Side-chain replacements in a nanobody against an ABM domain-containing protein

The target is an ABM domain-containing protein from Venturiales.

Target sequence: MAETEAVTLIAILSPKPGKKERVIELMKKIVDGVIANEMGALQYEMFEDINTQEICFVEKYADGAAQKLHENTAYFTESIGALVKEDLLSKDYELRFLKTTAGFHVRS

Starting nanobody, numbered sequentially along the chain: QVQLVESGGALVQPGGSLRLSCAASGFSDDPDNMRWYRQAPGKEREWVAGMIISIGIPSYEDSVKGRFTISRDDARNTVYLQMNSLKPEDTAVYYCNVIDYGQYWGQGTQVTVSS

The two are predicted to dock like this:
Amino acid sequence: MAETEAVTLIAILSPKPGKKERVIELMKKIVDGVIANEMGALQYEMFEDINTQEICFVEKYADGAAQKLHENTAYFTESIGALVKEDLLSKDYELRFLKTTAGFHVRS
Amino acid sequence: QVQLVESGGALVQPGGSLRLSCAASGFSDDPDNMRWYRQAPGKEREWVAGMIISIGIPSYEDSVKGRFTISRDDARNTVYLQMNSLKPEDTAVYYCNVIDYGQYWGQGTQVTVSS
């Protein structure tokens, strides 16, 4: 993937039993930071999987630099740091980098 | 070409120590998230430890906490796994993994803990 191309990914977090609300709390701090500060984040949505209770993100960045900038923000490093330090996940988080092949995201 | 090269696997006695290394090369940007996985015979590959290089915060699977330590060199292109108080159940092939602009695996290094 060229560094000047848009970056699309999904992230999946699997909270330990009883830890889901704490994971959501920490992740909301990141969402708030992205809304306020990251003009290069074109899509940044947090979802709960209604069947598994996993926390899923759909993320799109203008380019690789925008995605790397996201990972270096204070609110990202602080909240991810807390997530790791408090041992809140039952398994390693998943990242799946995606290439758009068909469809749309906003109907106009 | 992207490469991850593990080294340091050996045969050791229970209670012994080993240090594994993973050297990363060929990435256009230095990888930020480096991890260790292991796979015992007949088992699925499981995550052992990881580090987000940009913030230097390590994470560990429960069974290795207090015994294994992940660290990095100053250049951020090599990650180490210091394994102390080794047990027979730690016997596995250990793999280095990066998920950053794609997913990459090393060839693995064999750790065998046996008397």

Every effect reported here rests on a computer model's assessment of the interface, so structures and outcomes alike are computed rather than measured.

1. R35A/I55P/P58V ranks worse than the starting nanobody, which is the current lead. It removes a positive charge from CDR1 and relocates a backbone-restricting proline within CDR2. Neither design is placed reliably on the target, so there are no trustworthy contacts to explain the difference.

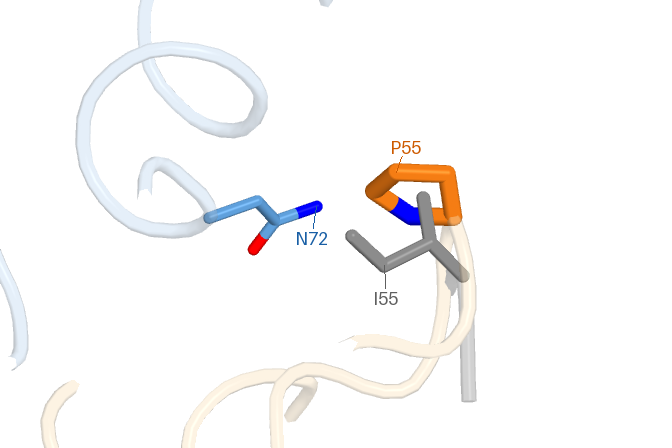
I55P near target Asn72, with the old binder laid onto the new pose; close-ups show old side chains in gray, new ones in orange and target residues in blue. Throughout, dashed lines are the polar contacts of just the one model drawn; the description keeps to bonds found in a majority of the models.

2. R35P/I52T/I99T is predicted to impair binding. Proline takes the place of the CDR1 arginine, while isoleucines in CDR2 and CDR3 become smaller, more polar threonines. The binding mode stays uncertain, and the three effects cannot be separated.

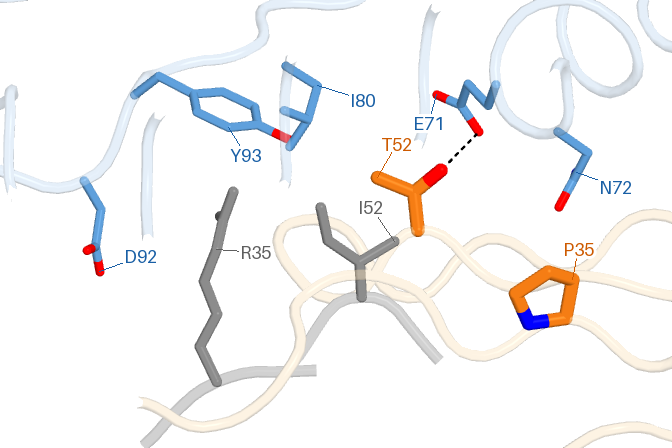
I52T and R35P with target Glu71, Asn72, Ile80, Asp92 and Tyr93.

3. I57L/P58I/D100W is expected to reduce affinity. It reshapes one CDR2 side chain, frees the backbone beside it and trades a CDR3 acid for a large aromatic ring. The added hydrophobic surface produces no well-defined complex.

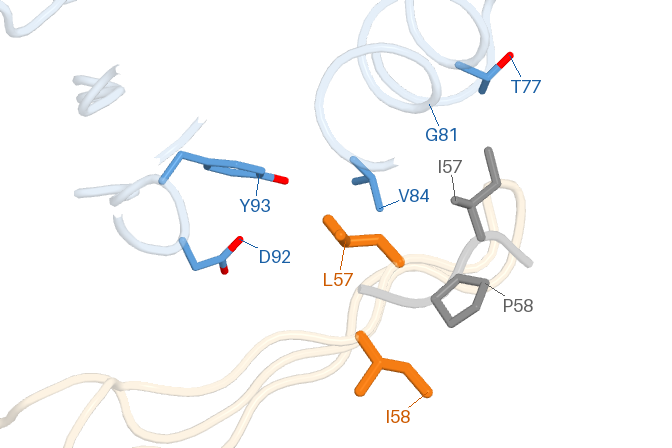
I57L and P58I with target Thr77, Gly81, Val84, Asp92 and Tyr93.

4. R35I/I55L/Y101N is predicted to be deleterious. CDR1 loses its arginine, a CDR2 side chain changes its branching, and a CDR3 ring becomes a small amide. With the placement unresolved, no one replacement can be blamed.

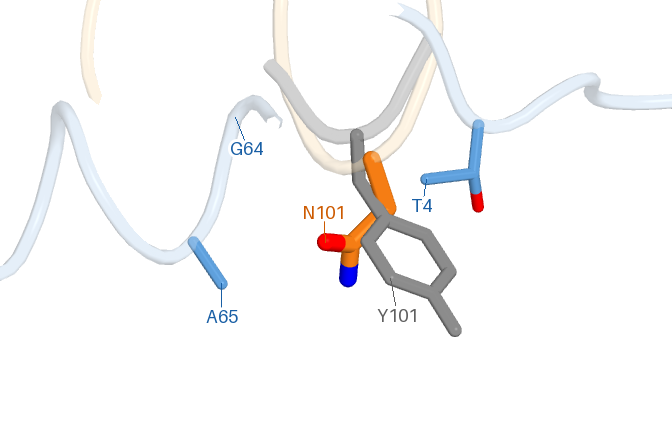
Y101N near target Thr4, Gly64 and Ala65, with the old binder laid onto the new pose.

5. Y101L alone ranks below the current lead. Leucine keeps this CDR3 position hydrophobic but lacks the ring and hydroxyl. The model still finds no dependable fit, so this says little about what a docked nanobody needs here.

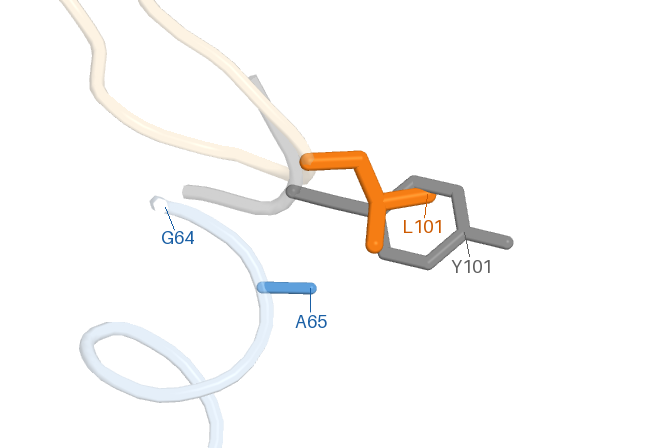
Y101L near target Gly64 and Ala65, with the old binder laid onto the new pose.

6. Q103N is predicted to impair binding. The CDR3 amide is retained on a side chain one carbon shorter, and there are no reliable contacts to account for the drop.

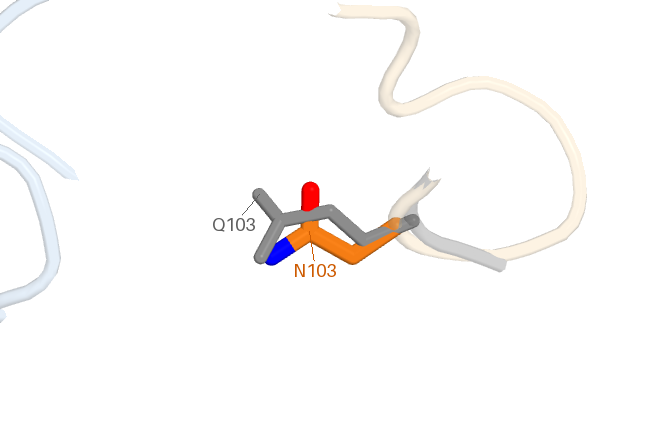
Q103N with the old binder laid onto the new pose and no target residue close enough to draw.

7. With I55Q, affinity is expected to fall. A branched hydrophobic residue in CDR2 becomes polar and flexible, and the nanobody still has no settled position on the target.

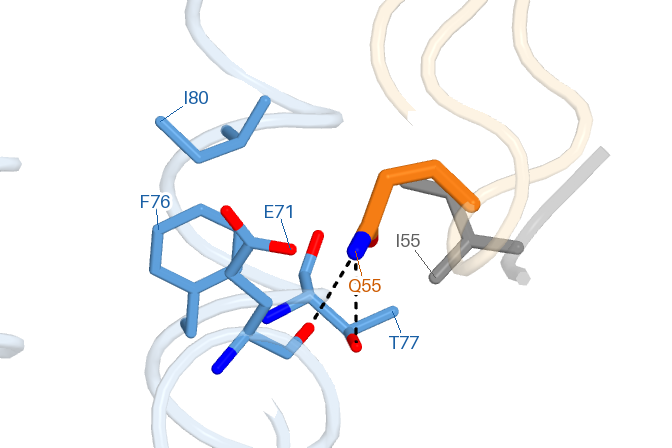
I55Q with target Glu71, Phe76, Thr77 and Ile80.

8. Y101D also ranks worse. Swapping the CDR3 ring for a short acid yields no credible interface, so the starting sequence remains the current lead.

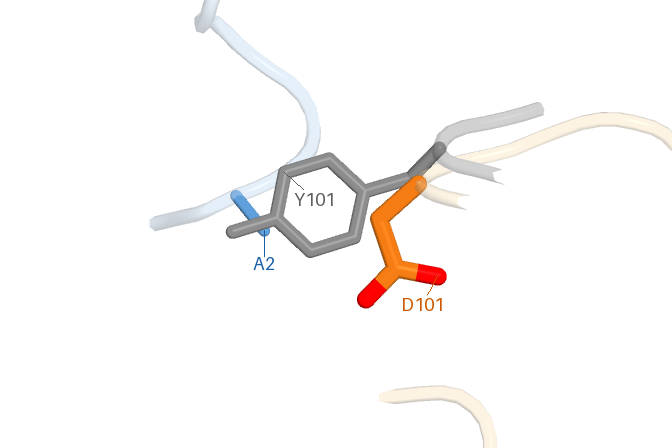
Y101D near target Ala2, with the old binder laid onto the new pose.

9. S54I is predicted to improve binding and becomes the current lead. The complex now has a well-defined arrangement, with Ile54 in CDR2 resting against Asn72 and Thr77 on the target's helical surface. Isoleucine offers much more nonpolar area than serine and can cover the carbon atoms of even these polar residues, which plausibly anchors the loop. As the only replacement, it gets the credit.

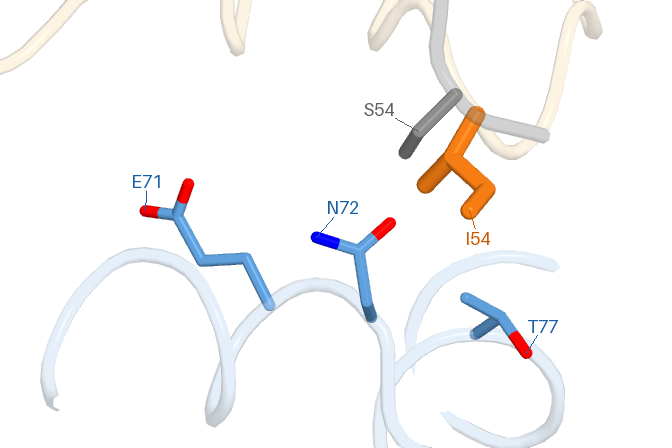
S54I with target Glu71, Asn72 and Thr77.

10. N33I/R35S/D100E/G102R ranks far worse, and the defined arrangement is lost. In the current lead, Arg35 in CDR1 forms a salt bridge with target Asp92 and a hydrogen bond to the backbone of target Tyr93, while Asp100 in CDR3 pairs with target Lys68. Binder Asn33 only grazes target Asp92 and Tyr93, as binder Gly102 does target Phe97. Serine cannot match arginine's charge or reach, making R35S a reasonable suspect, though it is not isolated.

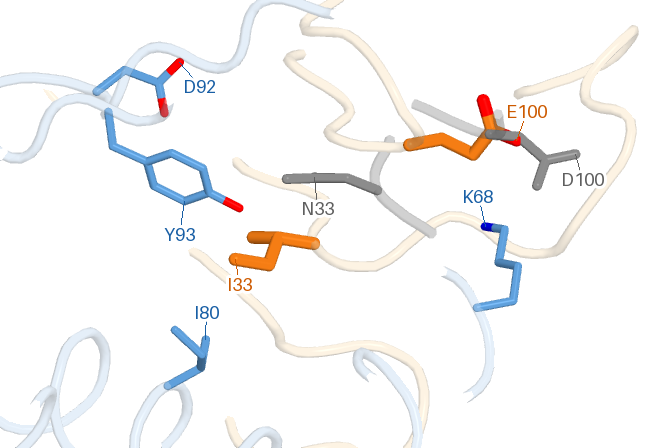
N33I and D100E with target Lys68, Ile80, Asp92 and Tyr93.

11. Y101G is predicted to destabilize the complex. The binder's Tyr101 lies against target Glu3, Gly64 and Lys68, whereas the glycine version cannot be placed reliably. Removing the side chain probably leaves that surface uncovered and makes CDR3 more flexible.

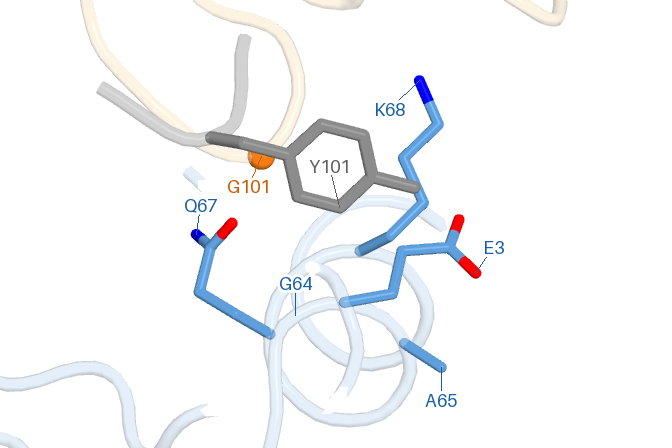
Y101G with target Glu3, Gly64, Ala65, Gln67 and Lys68.

12. D32Y/I57N/I99M/Q103Y is expected to reduce affinity sharply, and no dependable complex remains. All four original residues touch the target. Asp32 in CDR1 pairs with target Lys68, although it also sits close to the like-charged Glu71. Ile57 in CDR2 covers target Gly81 and Val84. In CDR3, Ile99 rests on the target's strand residues Leu95 and Phe97, and Gln103 hydrogen-bonds to that leucine's backbone. Two bulky rings and a polar residue on a hydrophobic patch could each contribute.

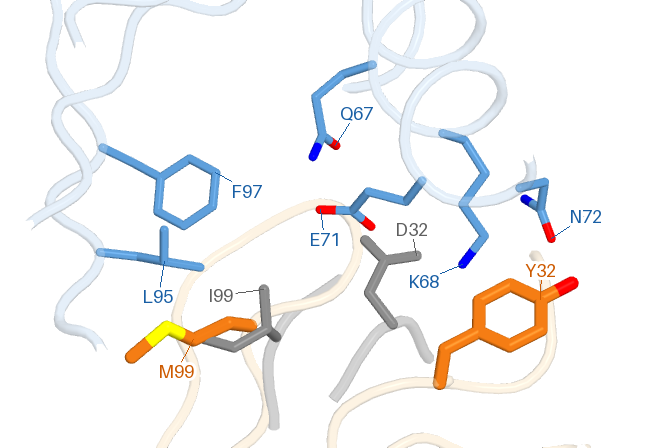
D32Y and I99M with target Gln67, Lys68, Glu71, Asn72, Leu95 and Phe97, the variant laid onto the earlier design's pose.

13. S28Y/D32S/Y101L ranks far better and takes over as the current lead. In CDR1, Tyr28 reaches target Met1, where serine had no steady partner. Ser32 gives up the salt bridge to target Lys68 but hydrogen-bonds to target Glu71, turning a likely repulsion into an attraction. Leu101 keeps contact with target Gly64 and Lys68 and exchanges Glu3 for Gln67. The gain belongs to the set. Y101L alone ranked worse in candidate 5, so its effect may depend on the surrounding sequence.

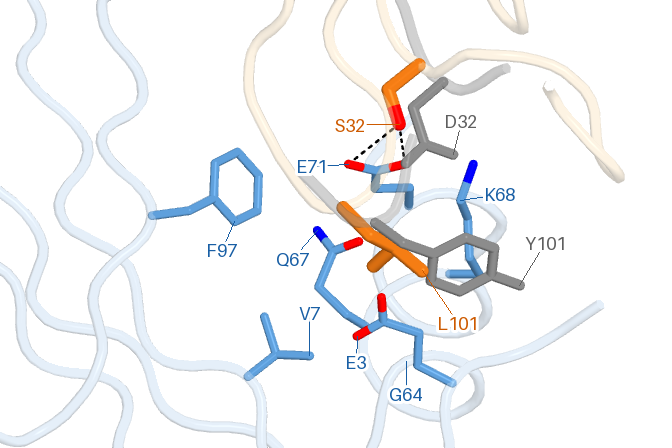
Y101L and D32S with target Glu3, Val7, Gly64, Gln67, Lys68, Glu71 and Phe97.

14. D30E/I57L/Q103N is predicted to be strongly deleterious, and the nanobody docks differently. Glu30 in CDR1 preserves the backbone hydrogen bond to target Lys68. Binder residue 57 moves from target Val84 and Lys85 to Val84 and Tyr93, making a backbone hydrogen bond to the tyrosine. The shorter Asn103 loses glutamine's bond to the target Leu95 backbone. Each replacement is chemically conservative, yet together they shift the predicted binding mode.

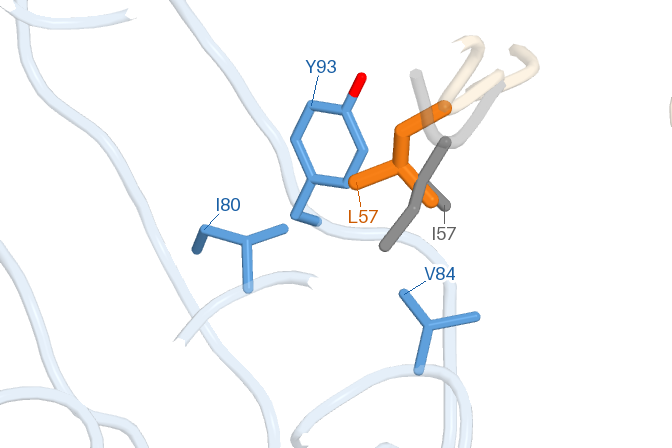
I57L near target Ile80, Val84 and Tyr93, with the old binder laid onto the new pose.

15. I55Y is predicted to impair binding severely. Ile55 in CDR2 fits against Ile80 and Gly81 on a target helix, while the tyrosine version has no reliable placement. A helical glycine lets a compact side chain approach closely, and a long, rigid ring may not fit the same space.

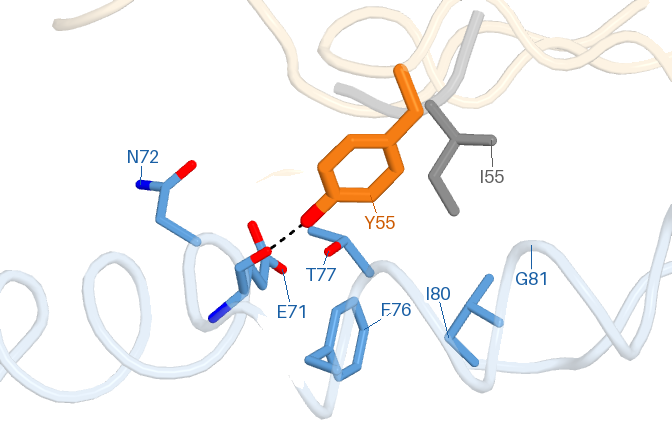
I55Y with target Glu71, Asn72, Phe76, Thr77, Ile80 and Gly81.

16. I52R ranks far below the current lead. Ile52 in CDR2 leans on target Tyr93. Arginine instead reaches target Phe76 and Glu71, forming both a salt bridge and a hydrogen bond to that glutamate's backbone, while binder Asp30 loses its backbone bond to target Lys68. The new bonds apparently fail to repay the lost contacts and the cost of drawing a charge out of water.

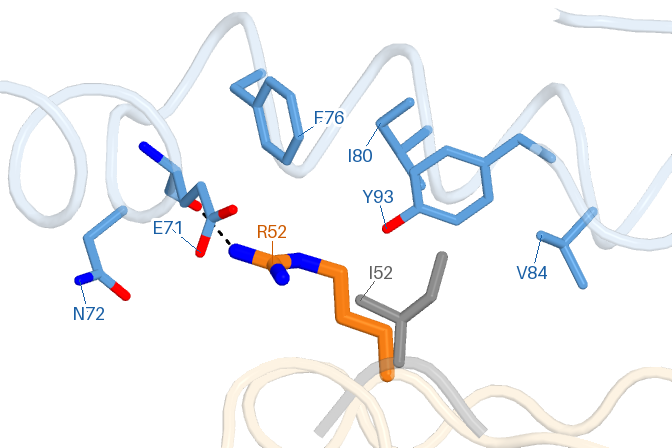
I52R with target Glu71, Asn72, Phe76, Ile80, Val84 and Tyr93.

17. D30E/I57L/D100Y/Q103N is expected to enhance affinity and becomes the current lead. Leu57 spans target Gly81, Val84 and Lys85, while neighboring Ile55 lets go of that glycine. Asn103 maintains the hydrogen bond to the target Leu95 backbone. Glu30 now only brushes target Lys68, and Tyr100 gives up aspartate's salt bridge to that lysine for a slight touch on target Glu3. This candidate differs from candidate 14 only by D100Y, so that replacement turns a large loss into a gain in this background. Its sparse contacts do not explain why, and the effect may be indirect.

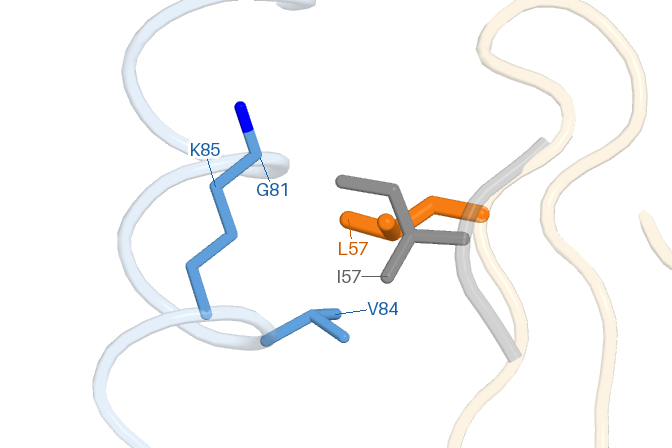
I57L with target Gly81, Val84 and Lys85.

18. D29V/I99A/L101Q is predicted to destabilize the complex and is not kept. Val29 in CDR1 escapes the repulsion from target Glu3 and still touches target Lys68, but cannot form aspartate's salt bridge to it. Ala99 contacts target Leu95 as well as Phe97, though with little bulk. Leu101 covers target Val7, Gly64 and Gln67; glutamine stays against the first two and hydrogen-bonds to Gln67 and the Gly64 backbone. Elsewhere, target Ile80 switches partners from binder Ile55 to Ile52, and binder Ser59 meets target Val84. The lost charge pair and reduced hydrophobic bulk may outweigh these additions.

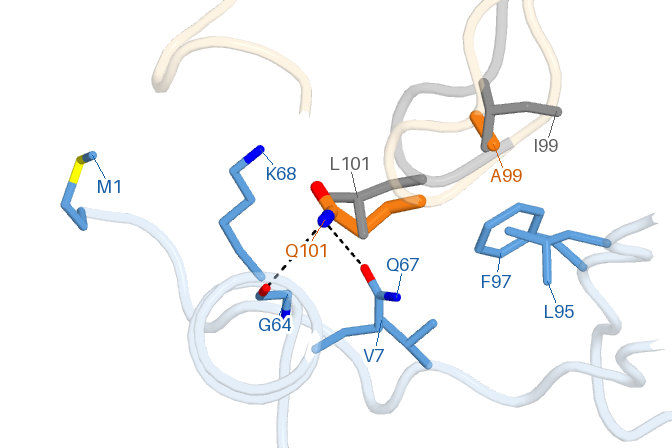
L101Q and I99A with target Met1, Val7, Gly64, Gln67, Lys68, Leu95 and Phe97.

The best design is candidate 17, carrying S28Y/D30E/D32S/S54I/I57L/D100Y/Y101L/Q103N. It ranks far better than the start and has a confidently predicted interface.

Final sequence: QVQLVESGGALVQPGGSLRLSCAASGFYDEPSNMRWYRQAPGKEREWVAGMIIIIGLPSYEDSVKGRFTISRDDARNTVYLQMNSLKPEDTAVYYCNVIYLGNYWGQGTQVTVSS

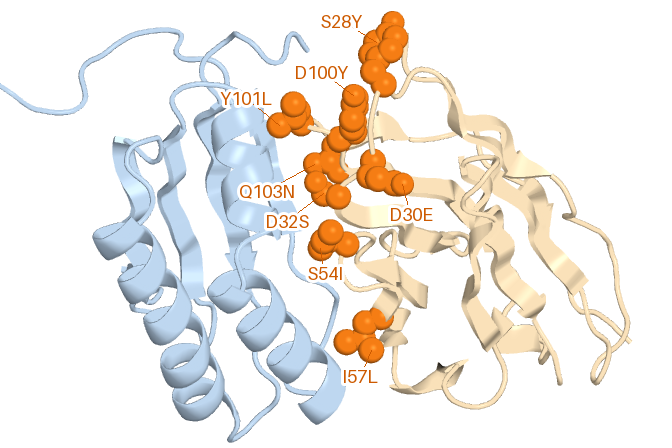
The whole final complex, with the target in pale blue, the binder in pale orange and side chains that differ from the start as orange spheres.

For this target, the predictions favor compact hydrophobic side chains along the helices: binder Ile54 on target Asn72 and Thr77, Ile55 on Thr77 and Ile80, and Leu57 on Gly81, Val84 and Lys85. Ile54 has the most direct support. CDR3 adds similar packing, with Ile99 on target Phe97 and Leu101 on target Val7, Gly64 and Gln67. Tyr100 is favored over aspartate when Glu30, Leu57 and Asn103 are present.

The favored polar residues complement their partners, although none is shown to help on its own. Binder Asp29 pairs with target Lys68, the small, neutral Ser32 bonds to target Glu71, and Arg35 engages target Asp92 and the Tyr93 backbone. Binder Asn33 also bonds to that tyrosine, and Asn103 to the target Leu95 backbone. The framework contributes untested contacts: Trp47 on target Lys91 and Asp92, and salt bridges from Asp62 and Lys65 to target Lys16 and Asp87, respectively.

The predictions argue against arginine at binder position 52, tyrosine at 55 and glycine at 101. They also caution against trading hydrophobic packing for extra polar bonds, and against judging a replacement apart from the sequence around it.